Side-chain substitutions in an antibody against a cyanobacterial LuxR family regulator

The starting design was an antibody Fv, a pair of heavy-chain and light-chain variable domains, placed over a helix and the adjoining loop and strand of a LuxR family transcriptional regulator from Cyanophyceae. All structures, and every gain, loss or lack of change in binding, were computed rather than measured.

Target sequence, possibly one domain of the protein: MPFQASGTDNSSFKHQPIAPTSNSSCILSAEHQHELQSILMAEEGILGMVVLTETREVVDIDLGAQRIFNQIKTVSAQSERIPEEVWCVAQALIESRAIFPEHNWQIEFKFAASTALALRVQARWLVAPGDHPYVVLLFLEVKQSLRERALCEARKCNLTARELEVWLLFQANHTYRQIADKLYITLNTVKKHMKNIHAKRRSVLDFEEEWA

Starting design: VH: DVQLQESGPSLVKPSQTLSLTCSVTGDSIFLRILSWIRKFPGNRLEYMGYVFFRGITYYNPSLKSRISITRDTSKNQYYLDLNSVTTEDTATYYCANSAGRYWGQGTLVTVSA VL: DIVLTQSPATLSVTPGNSVSLSCRASQSVKKYLHWYQQKSHESPRLLIKYATTHVSGIPSRFRGRGRGTRFRLSINSVETEDFGMYFCQQNKQSPLTFGGGTKLEIK

Backbone model:
């Protein structure tokens, strides 16, 4: 709920707008705090969290979210604490409520905070009895599949097309014999490819250690 | 500033397909949810349908299977197609964001022979 | 479908006086009722959302009340720019529906 829109307007509010604080806002009720803890306890891999009003005001933010925002190069047009890319996800949640307001929507998108940092951004409602809900944004680790990791390794090590095929099957826990059968090659050929793959991987690792 | 602008023909013959475009400036439609709403003579308003991000749609059952709402994120545009129109489809057509904060100016479409 | 019945259909008022517009829902919409204003040759303008919440930039003379099936929009000290159509709209249940409107006109 935007607490500033309570319906009765009086001169007692005319001179000092209330700005949200980063970490210890007393705006969030005890009921909202309890629900927030439930959300945080149910999710794995949380890198950061921010709680917002529907009008883009920060109600609560942790250090993880602040670090993520510092990595994003885009600055809000209003000099707000919330980058525009992040706010767009919150807006999608807000707009979905206009159609199905009692559905407990969760909206999730992958988001590249920088060339070195990719995240899942999840938006959901923070609801307390009798109160206007807030938006919670969770910043979560991207979970890579075994296939995605194998493809990344193949590119890093400059594997040939055949070496890639062998590597993908090996990373999927196939034995050398199973790989040979699936690719219609001999067991000795699989062993040769694995030896070349490991040599290429070791060469990359030695280079990285020298420069570290 | 977000702005929405409807465009399309102002006159359509019965049994034809009414096709309208909603052009959006000032915001990307990638994660947006858009509504098509029409206002009949006599000031009755009707929600026609919505398109969510990823192209998921919901249509008012009163329009049965005559309606199609689509989008093209590369052009930042939404589209409304209404098939087999009759004179009862004469109305001012609006696009609006789902929260009702931003509306196009509206375009009058008359269906007559 | 949830039917929203607005009354009166037309309300004549002298500027400076206050008015109250009614919207009744055929079944409970809880707080999921919103008020729009539409002046001649303009697009609808959202005034009040969720029965009572002011939209940013809307004058404080507009006030929404109600919950469930009975809702009112009050306009204190009507100004000349307030004349036009007023619609209630519910989003509790699909399809989303509007009321038939109340025309606010100069007396």
């Amino acid at each position: 709920m935007p607490f500033q829109a309570s319906g009765t307007d009086n001169s007692s509010f005319k001179h000092q707008p209330i700005a949200p604080t980063s970490n210890s806002s007393c705006i969030l009720s005890a009921e909202h705090q309890h629900e927030l803890q439930s959300i945080l306890m149910a999710e794995e891999g949380i890198l950061g969290m921010v709680v917002l009003t529907e009008t883009r005001e920060v109600v609560d933010i942790d250090l993880g979210a602040q670090r993520i925002f510092n990595q994003i190069k885009t600055v809000s047009a209003q000099s707000e604490r919330i980058p525009e890319e992040v706010w767009c996800v919150a807006q999608a949640l807000i707009e979905s409520r206009a159609i199905f307001p009692e559905h407990n929507w969760q909206i999730e998108f992958k988001f590249a905070a920088s060339t070195a940092l990719a995240l899942r951004v999840q938006a959901r409602w923070l609801v307390a009895p009798g109160d206007h809900p807030y938006v919670v944004l969770l910043f979560l680790e991207v979970k890579q599949s075994l296939r995605e990791r194998a493809l990344c390794e193949a590119r890093k090590c400059n594997l040939t097309a055949r070496e890639l095929e062998v590597w993908l099957l090996f990373q999927a826990n196939h034995t050398y014999r199973q790989i040979a059968d699936k690719l219609y090659i001999t067991l000795n050929t699989v062993k040769k490819h694995m030896k070349n793959i490991h040599a290429k991987r070791r060469s990359v690792l030695d280079f990285e250690e020298e420069w570290a | 500033d977000v702005q929405l602008q409807e465009s399309g023909p102002s006159l359509v013959k019965p049994s034809q397909t009414l096709s309208l475009t909603c052009s959006v400036t000032g915001d990307s439609i990638f994660l947006r949810i858009l509504s098509w709403i029409r206002k009949f003579p006599g000031n009755r308003l009707e929600y026609m349908g919505y398109v969510f991000f990823r192209g998921i749609t919901y249509y008012n059952p009163s329009l049965k299977s005559r309606i199609s709402i689509t989008r093209d994120t590369s052009k930042n545009q939404y589209y409304l197609d209404l098939n087999s129109v009759t004179t009862e489809d004469t109305a001012t057509y609006y696009c609006a964001n789902s929260a009702g904060r931003y509306w196009g100016q509206g375009t009058l479409v008359t269906v007559s022979a | 479908d949830i039917v929203l019945t607005q009354s009166p259909a037309t309300l004549s008022v002298t500027p400076g006086n206050s008015v109250s517009l009614s919207c009744r829902a055929s079944q409970s919409v809880k707080k999921y009722l919103h008020w729009y204003q539409q002046k001649s040759h303009e697009s609808p303008r959202l005034l009040i959302k969720y029965a009572t919440t002011h939209v940013s930039g809307i004058p404080s003379r507009f006030r929404g009340r109600g919950r469930g099936t009975r809702f009112r929009l009050s306009i204190n000290s009507v100004e000349t720019e307030d004349f036009g159509m007023y619609f209630c709209q519910q989003n509790k249940q699909s399809p989303l529906t509007f009321g038939g409107g109340t025309k606010l006109e100069i007396k």

Residues are numbered sequentially along each chain, not by an antibody scheme. In heavy-chain CDR-H1, Leu31 lay against target Cys88, Val89 and Phe109, while Arg32 and Ile33 met target Glu95 through a salt bridge and a backbone hydrogen bond, respectively. In CDR-H2, Tyr50, Phe52 and Phe53 covered a largely hydrophobic surface that included target Ile99, Phe100, Trp105, Ile107 and Phe109. Light-chain Tyr32 rested on target Pro101 and Glu102, and light-chain lysines paired with target Glu54 and Glu102. Each variant was compared with its parent, the best design up to that point.

1. Heavy-chain Ile56Asn, in CDR-H2, was predicted to bind more tightly. Neither side chain held a steady contact with the target, and the only new feature, heavy-chain Asp27 approaching the like-charged target Glu84, was hardly favorable. The contacts therefore did not explain the gain. The substitution was carried forward.

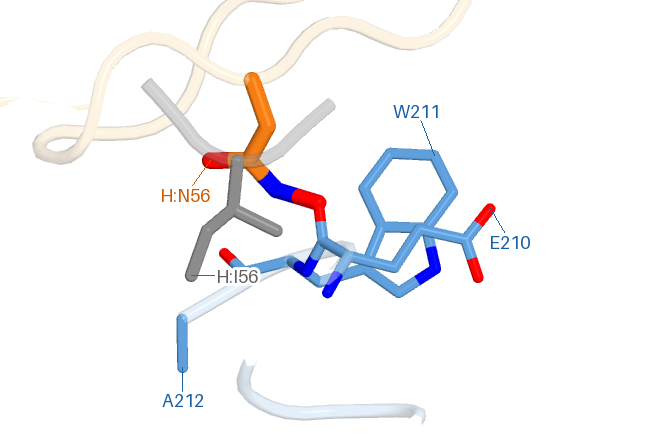
Heavy-chain Ile56Asn, with the old side chain in gray, the new one in orange, and target Glu210, Trp211 and Ala212 in blue. Each close-up shows one of several predicted models, with close polar atoms joined by dashes; only those that persist from model to model count as bonds in the text.

2. With heavy-chain Ser98Ala in CDR-H3 and light-chain Ser94Gln in CDR-L3, predicted affinity rose. The alanine gave up serine's hydrogen bond to the backbone of target Glu95, but sat against that residue as well as target Ile99. In the light chain, serine had only grazed target Phe100, whereas the longer glutamine lay against it and hydrogen-bonded to the backbone of target Ile99. Either substitution could have improved the fit, and both entered the parent.

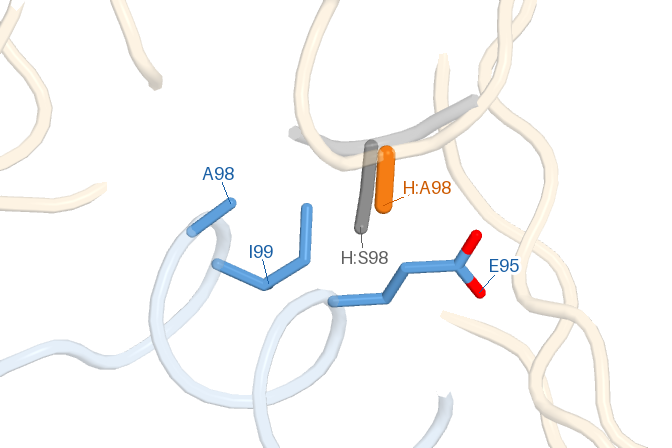
Heavy-chain Ser98Ala beside target Glu95, Ala98 and Ile99.

3. Heavy-chain Arg54Ile in CDR-H2 was combined with light-chain Asn91Phe in CDR-L3, and predicted binding was far weaker. Isoleucine exchanged the arginine's hydrogen bond to the backbone of target Ala212 for contact with target Phe109. Phenylalanine touched target Ala98 and Pro101, but its ring could not replace the asparagine's hydrogen bond to the Ala98 backbone. Covering a polar backbone group without offering it a partner can be costly, although this variant could not apportion the loss. Neither substitution was kept.

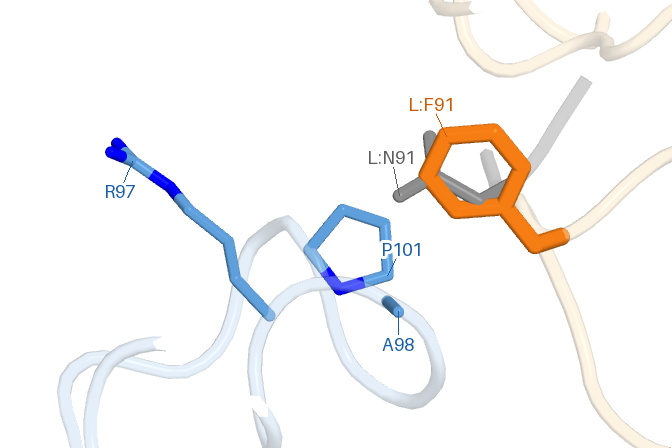
Light-chain Asn91Phe with target Arg97, Ala98 and Pro101.

4. Heavy-chain Leu31Gly, in CDR-H1, left predicted affinity about the same. Leucine's packing against target Cys88, Val89 and Phe109 gave way to glancing contacts, and heavy-chain Arg32 lost its hydrogen bond to the backbone of target Cys88. The leucine apparently contributed less than its position suggested: a visible contact need not be an important one. The parent was retained.

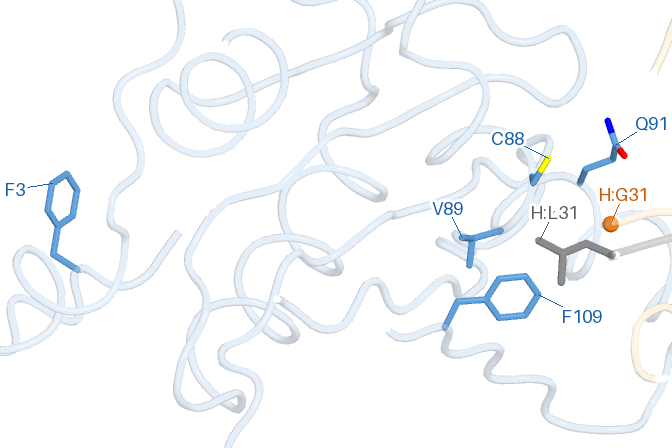
Heavy-chain Leu31Gly with target Phe3, Cys88, Val89, Gln91 and Phe109.

5. After light-chain Lys31Arg, in CDR-L1, the modelled interaction was essentially unchanged. Lysine had stood near the like-charged target Arg97, while arginine, also positive, made no lasting contact. Elsewhere, the parent's hydrogen bonds from heavy-chain Arg54 and Asn56 to the target's C-terminal backbone disappeared. Any relief of repulsion may have been small or offset, and the lysine stayed.

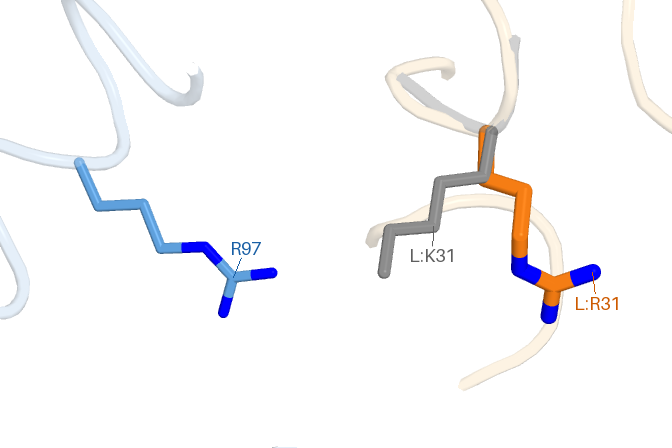
Light-chain Lys31Arg and target Arg97.

6. Heavy-chain Arg54Asp, a charge reversal in CDR-H2, was expected to be a stronger binder. Aspartate had no steady target partner, and contacts with target Glu210, Trp211 and Ala212 were lost. Instead, heavy-chain Phe52 settled against target Ser96, and heavy-chain Tyr58 against target Phe100. One reading is that releasing the target's C-terminus let the loop sit better on the main site. This variant became the parent.

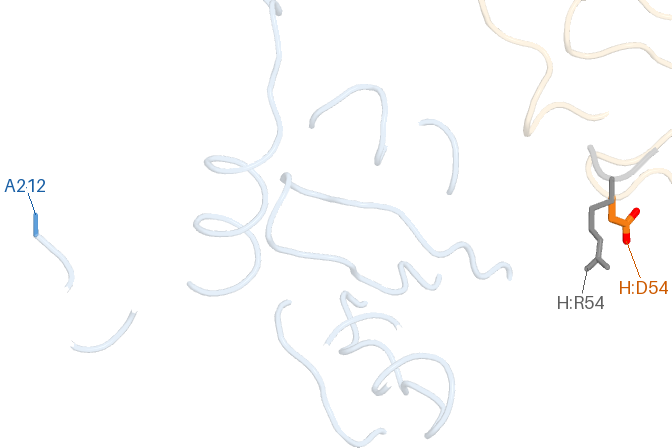
Heavy-chain Arg54Asp and target Ala212.

7. Predicted affinity fell with heavy-chain Ile33Pro, in CDR-H1. Isoleucine had packed against target Glu95 and Ser96 while its backbone hydrogen-bonded to Glu95. Proline still touched the glutamate, but it has no amide hydrogen to donate, and the bond vanished. That loss, perhaps together with proline's rigidity, was a likely cause. Isoleucine was kept.

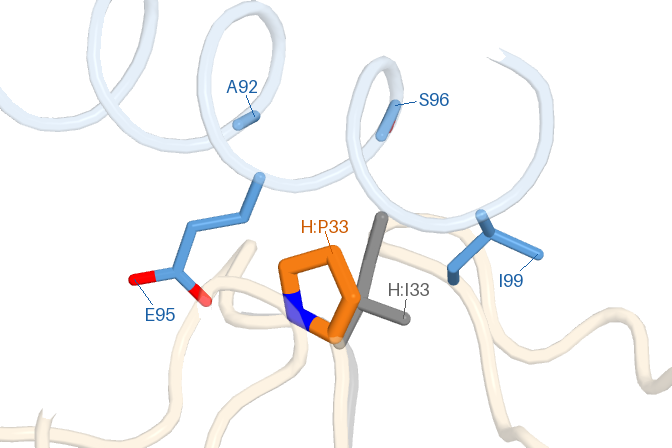
Heavy-chain Ile33Pro with target Ala92, Glu95, Ser96 and Ile99.

8. Light-chain Ser56Arg, in CDR-L2, was predicted to bind about as tightly as the parent. Serine had just brushed target Thr55. Arginine made fuller contact with it but formed no salt bridge or hydrogen bond. Extra packing here seemed to be worth little, and the substitution was not adopted.

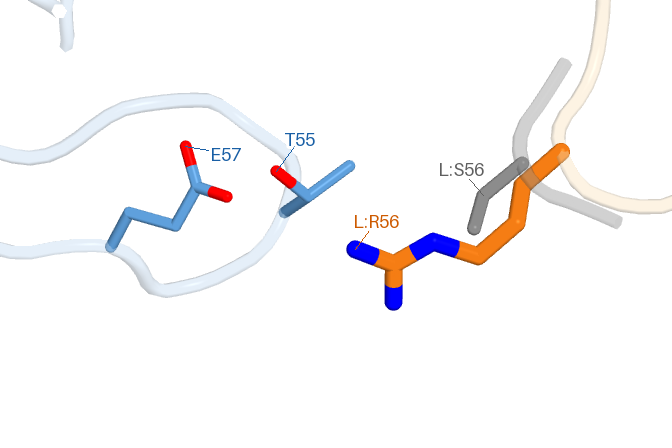
Light-chain Ser56Arg with target Thr55 and Glu57.

9. Light-chain Tyr50Lys, also in CDR-L2, made the modelled interaction weaker. Tyrosine had lain against target Arg97, and lysine replaced this with a salt bridge to target Glu54. Meanwhile, heavy-chain Leu31 and Phe53 lost contact with target Phe109. An aromatic ring is a good neighbor for arginine, and the new ion pair probably did not repay the lost packing, especially as light-chain Lys49 already paired with that glutamate. The parent stood.

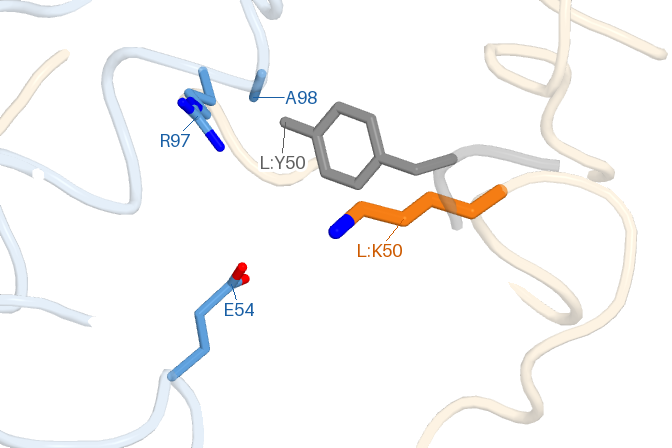
Light-chain Tyr50Lys among target Glu54, Arg97 and Ala98.

10. Light-chain Asn91Arg, in CDR-L3, was predicted to bind more weakly. Arginine preserved the hydrogen bond to the backbone of target Ala98 but no longer rested on target Pro101. Heavy-chain Tyr58 also left target Phe100, and heavy-chain Asn97 lost its hydrogen bond to target Glu95. Together with the earlier phenylalanine variant, this suggested that compact size mattered here as well as hydrogen bonding. Asparagine remained.

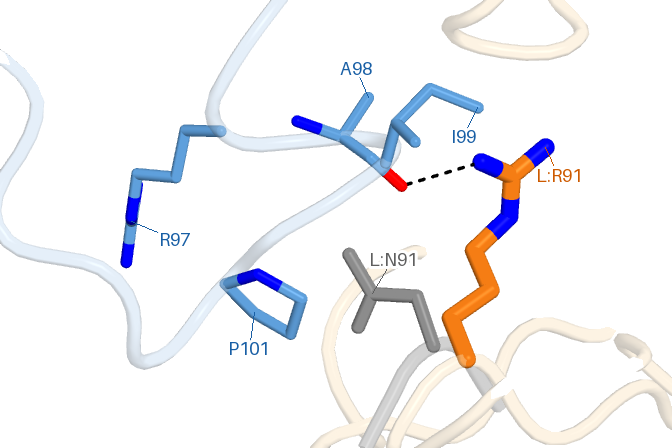
Light-chain Asn91Arg with target Arg97, Ala98, Ile99 and Pro101.

11. With light-chain Tyr32Thr, in CDR-L1, predicted affinity fell sharply. Tyrosine had spanned target Pro101 and Glu102, whereas threonine reached only the proline. Distant contacts went too, including that of heavy-chain Phe53 with target Phe109. The broad ring may have braced this target loop and so helped to position the whole Fv. The substitution was dropped.

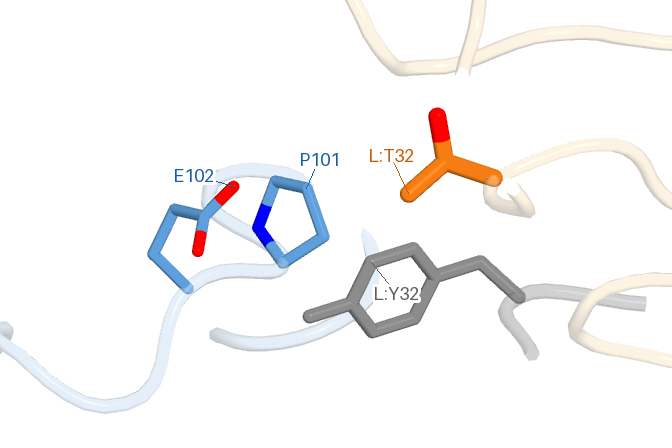
Light-chain Tyr32Thr beside target Pro101 and Glu102.

12. Heavy-chain Tyr58Phe, in CDR-H2, made no appreciable difference to predicted binding. Both rings lay against target Phe100, which implied that the aromatic surface made the contact and the hydroxyl was dispensable. The parent kept its tyrosine.

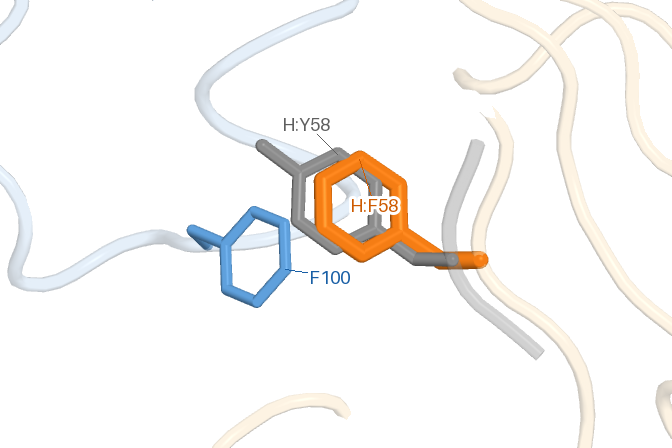
Heavy-chain Tyr58Phe and target Phe100.

13. Heavy-chain Ile33Tyr, in CDR-H1, was expected to be a much weaker binder. Tyrosine touched more of the target helix, from Ala92 to Ile99, and hydrogen-bonded to the Ala92 backbone. However, isoleucine's backbone bond to target Glu95 was gone, heavy-chain Arg32 lost contacts at target Cys88 and Gln91, and heavy-chain Phe52 left target Ser96. The bulky ring probably displaced its neighbors. As with proline, losing the bond to the glutamate accompanied a poorer prediction, and the variant was set aside.

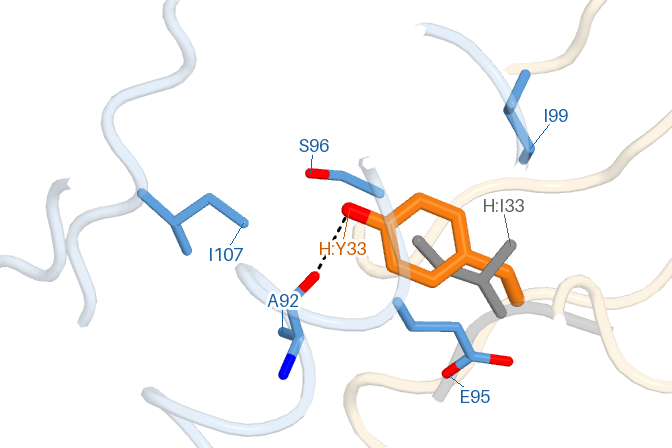
Heavy-chain Ile33Tyr with target Ala92, Glu95, Ser96, Ile99 and Ile107.

14. For light-chain Leu96Tyr, in CDR-L3, predicted binding was weaker. Leucine had scarcely reached target Ala98 and Ile99, while tyrosine pressed against Ile99 and hydrogen-bonded to its backbone. Yet heavy-chain Ile33 lost both its packing and its backbone bond to target Glu95. A local gain on one chain seemed to have unseated the other, and leucine was retained.

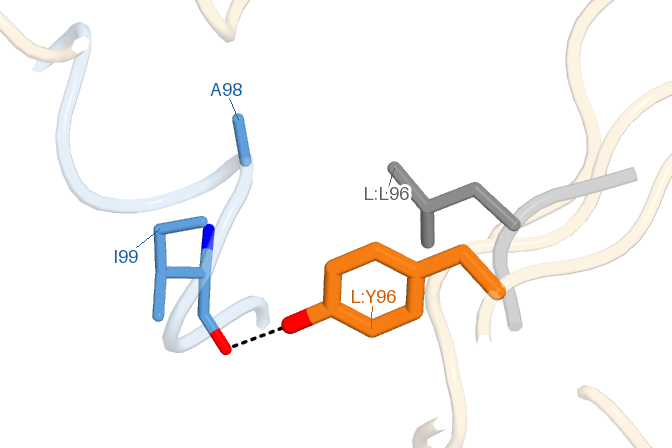
Light-chain Leu96Tyr beside target Ala98 and Ile99.

15. Heavy-chain Leu31Gly and Arg32Met, adjacent in CDR-H1, together left predicted affinity roughly level. The leucine's packing was lost, along with the arginine's hydrogen bonds and its salt bridge to target Glu95, and methionine made only faint contact. In return, the glycine backbone bonded to target Gln91, and the backbone of heavy-chain Ala98 bonded to target Glu95. These new bonds may have compensated. The parent was not replaced.

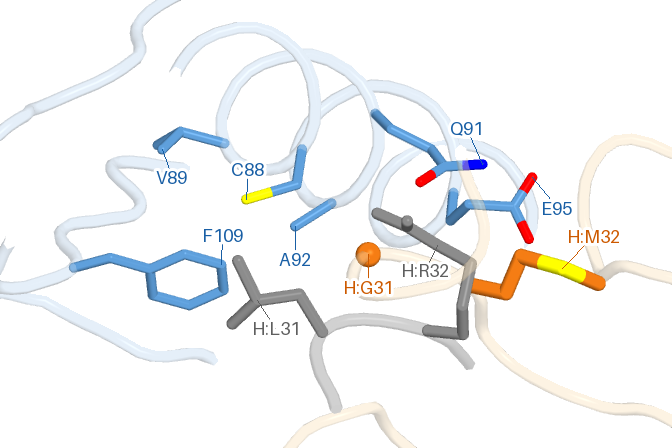
Heavy-chain Leu31Gly and Arg32Met with target Cys88, Val89, Gln91, Ala92, Glu95 and Phe109.

16. With heavy-chain Leu31Lys in CDR-H1 and Phe53Arg in CDR-H2, the modelled interaction got far weaker. The variant could not be placed reliably on the target, so its contacts were unknown. The original residues had covered target Cys88, Val89, Ala92, Ile107 and Phe109, a nonpolar patch where burying charges would presumably be expensive. Neither substitution was tested alone, and neither was kept.

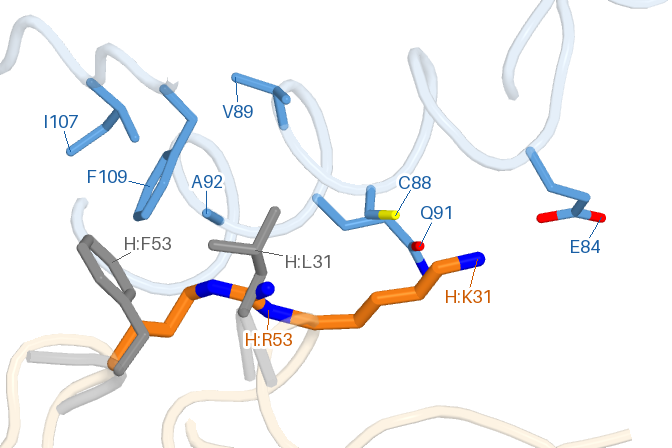
Heavy-chain Leu31Lys and Phe53Arg, laid onto the parent's pose, with target Glu84, Cys88, Val89, Gln91, Ala92, Ile107 and Phe109.

The best design overall was variant 6, which carried heavy-chain Arg54Asp, Ile56Asn and Ser98Ala with light-chain Ser94Gln. It was predicted to bind far more tightly than the starting design, and its interface was modelled with confidence.

Final design: VH: DVQLQESGPSLVKPSQTLSLTCSVTGDSIFLRILSWIRKFPGNRLEYMGYVFFDGNTYYNPSLKSRISITRDTSKNQYYLDLNSVTTEDTATYYCANAAGRYWGQGTLVTVSA VL: DIVLTQSPATLSVTPGNSVSLSCRASQSVKKYLHWYQQKSHESPRLLIKYATTHVSGIPSRFRGRGRGTRFRLSINSVETEDFGMYFCQQNKQQPLTFGGGTKLEIK

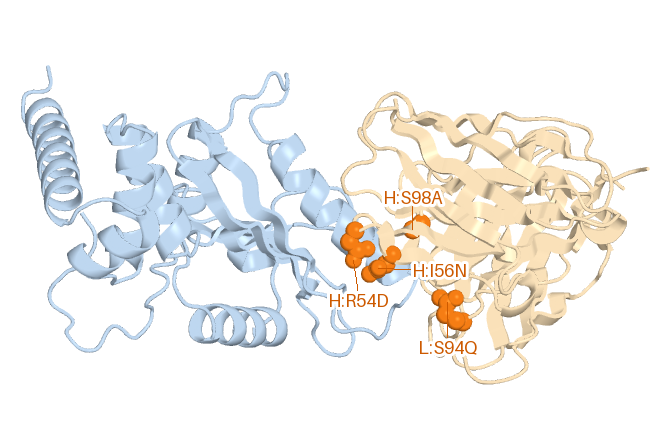
The final complex, with the target in pale blue, the binder in pale orange and the side chains that differ from the starting design as orange spheres.

The predictions favored a binder that covered the target's hydrophobic surface with aromatic rings: heavy-chain Tyr50 and Phe52 around target Ile99, heavy-chain Phe53 on target Ala92, Ile107 and Phe109, and tyrosine or phenylalanine at heavy-chain 58 on target Phe100. At heavy-chain 33 they favored a medium-sized hydrophobic residue whose backbone could bond to target Glu95. In the light chain, they preferred tyrosines at 32 and 50, facing target Pro101 and Arg97 respectively, and a compact asparagine at 91. Light-chain Lys30, Lys49 and Lys92 supplied salt bridges to target glutamates, though their worth was never tested.

Predicted gains came from aspartate at heavy-chain 54 and asparagine at 56, neither in steady contact in the final complex, and from heavy-chain Ala98 and light-chain Gln94 as a pair. Heavy-chain 31 and 32 tolerated glycine and methionine despite their original contacts. The predictions argued against proline at heavy-chain 33, added bulk there or at light-chain 91 and 96, giving up the rings at light-chain 32 or 50, and positive charges placed together at heavy-chain 31 and 53.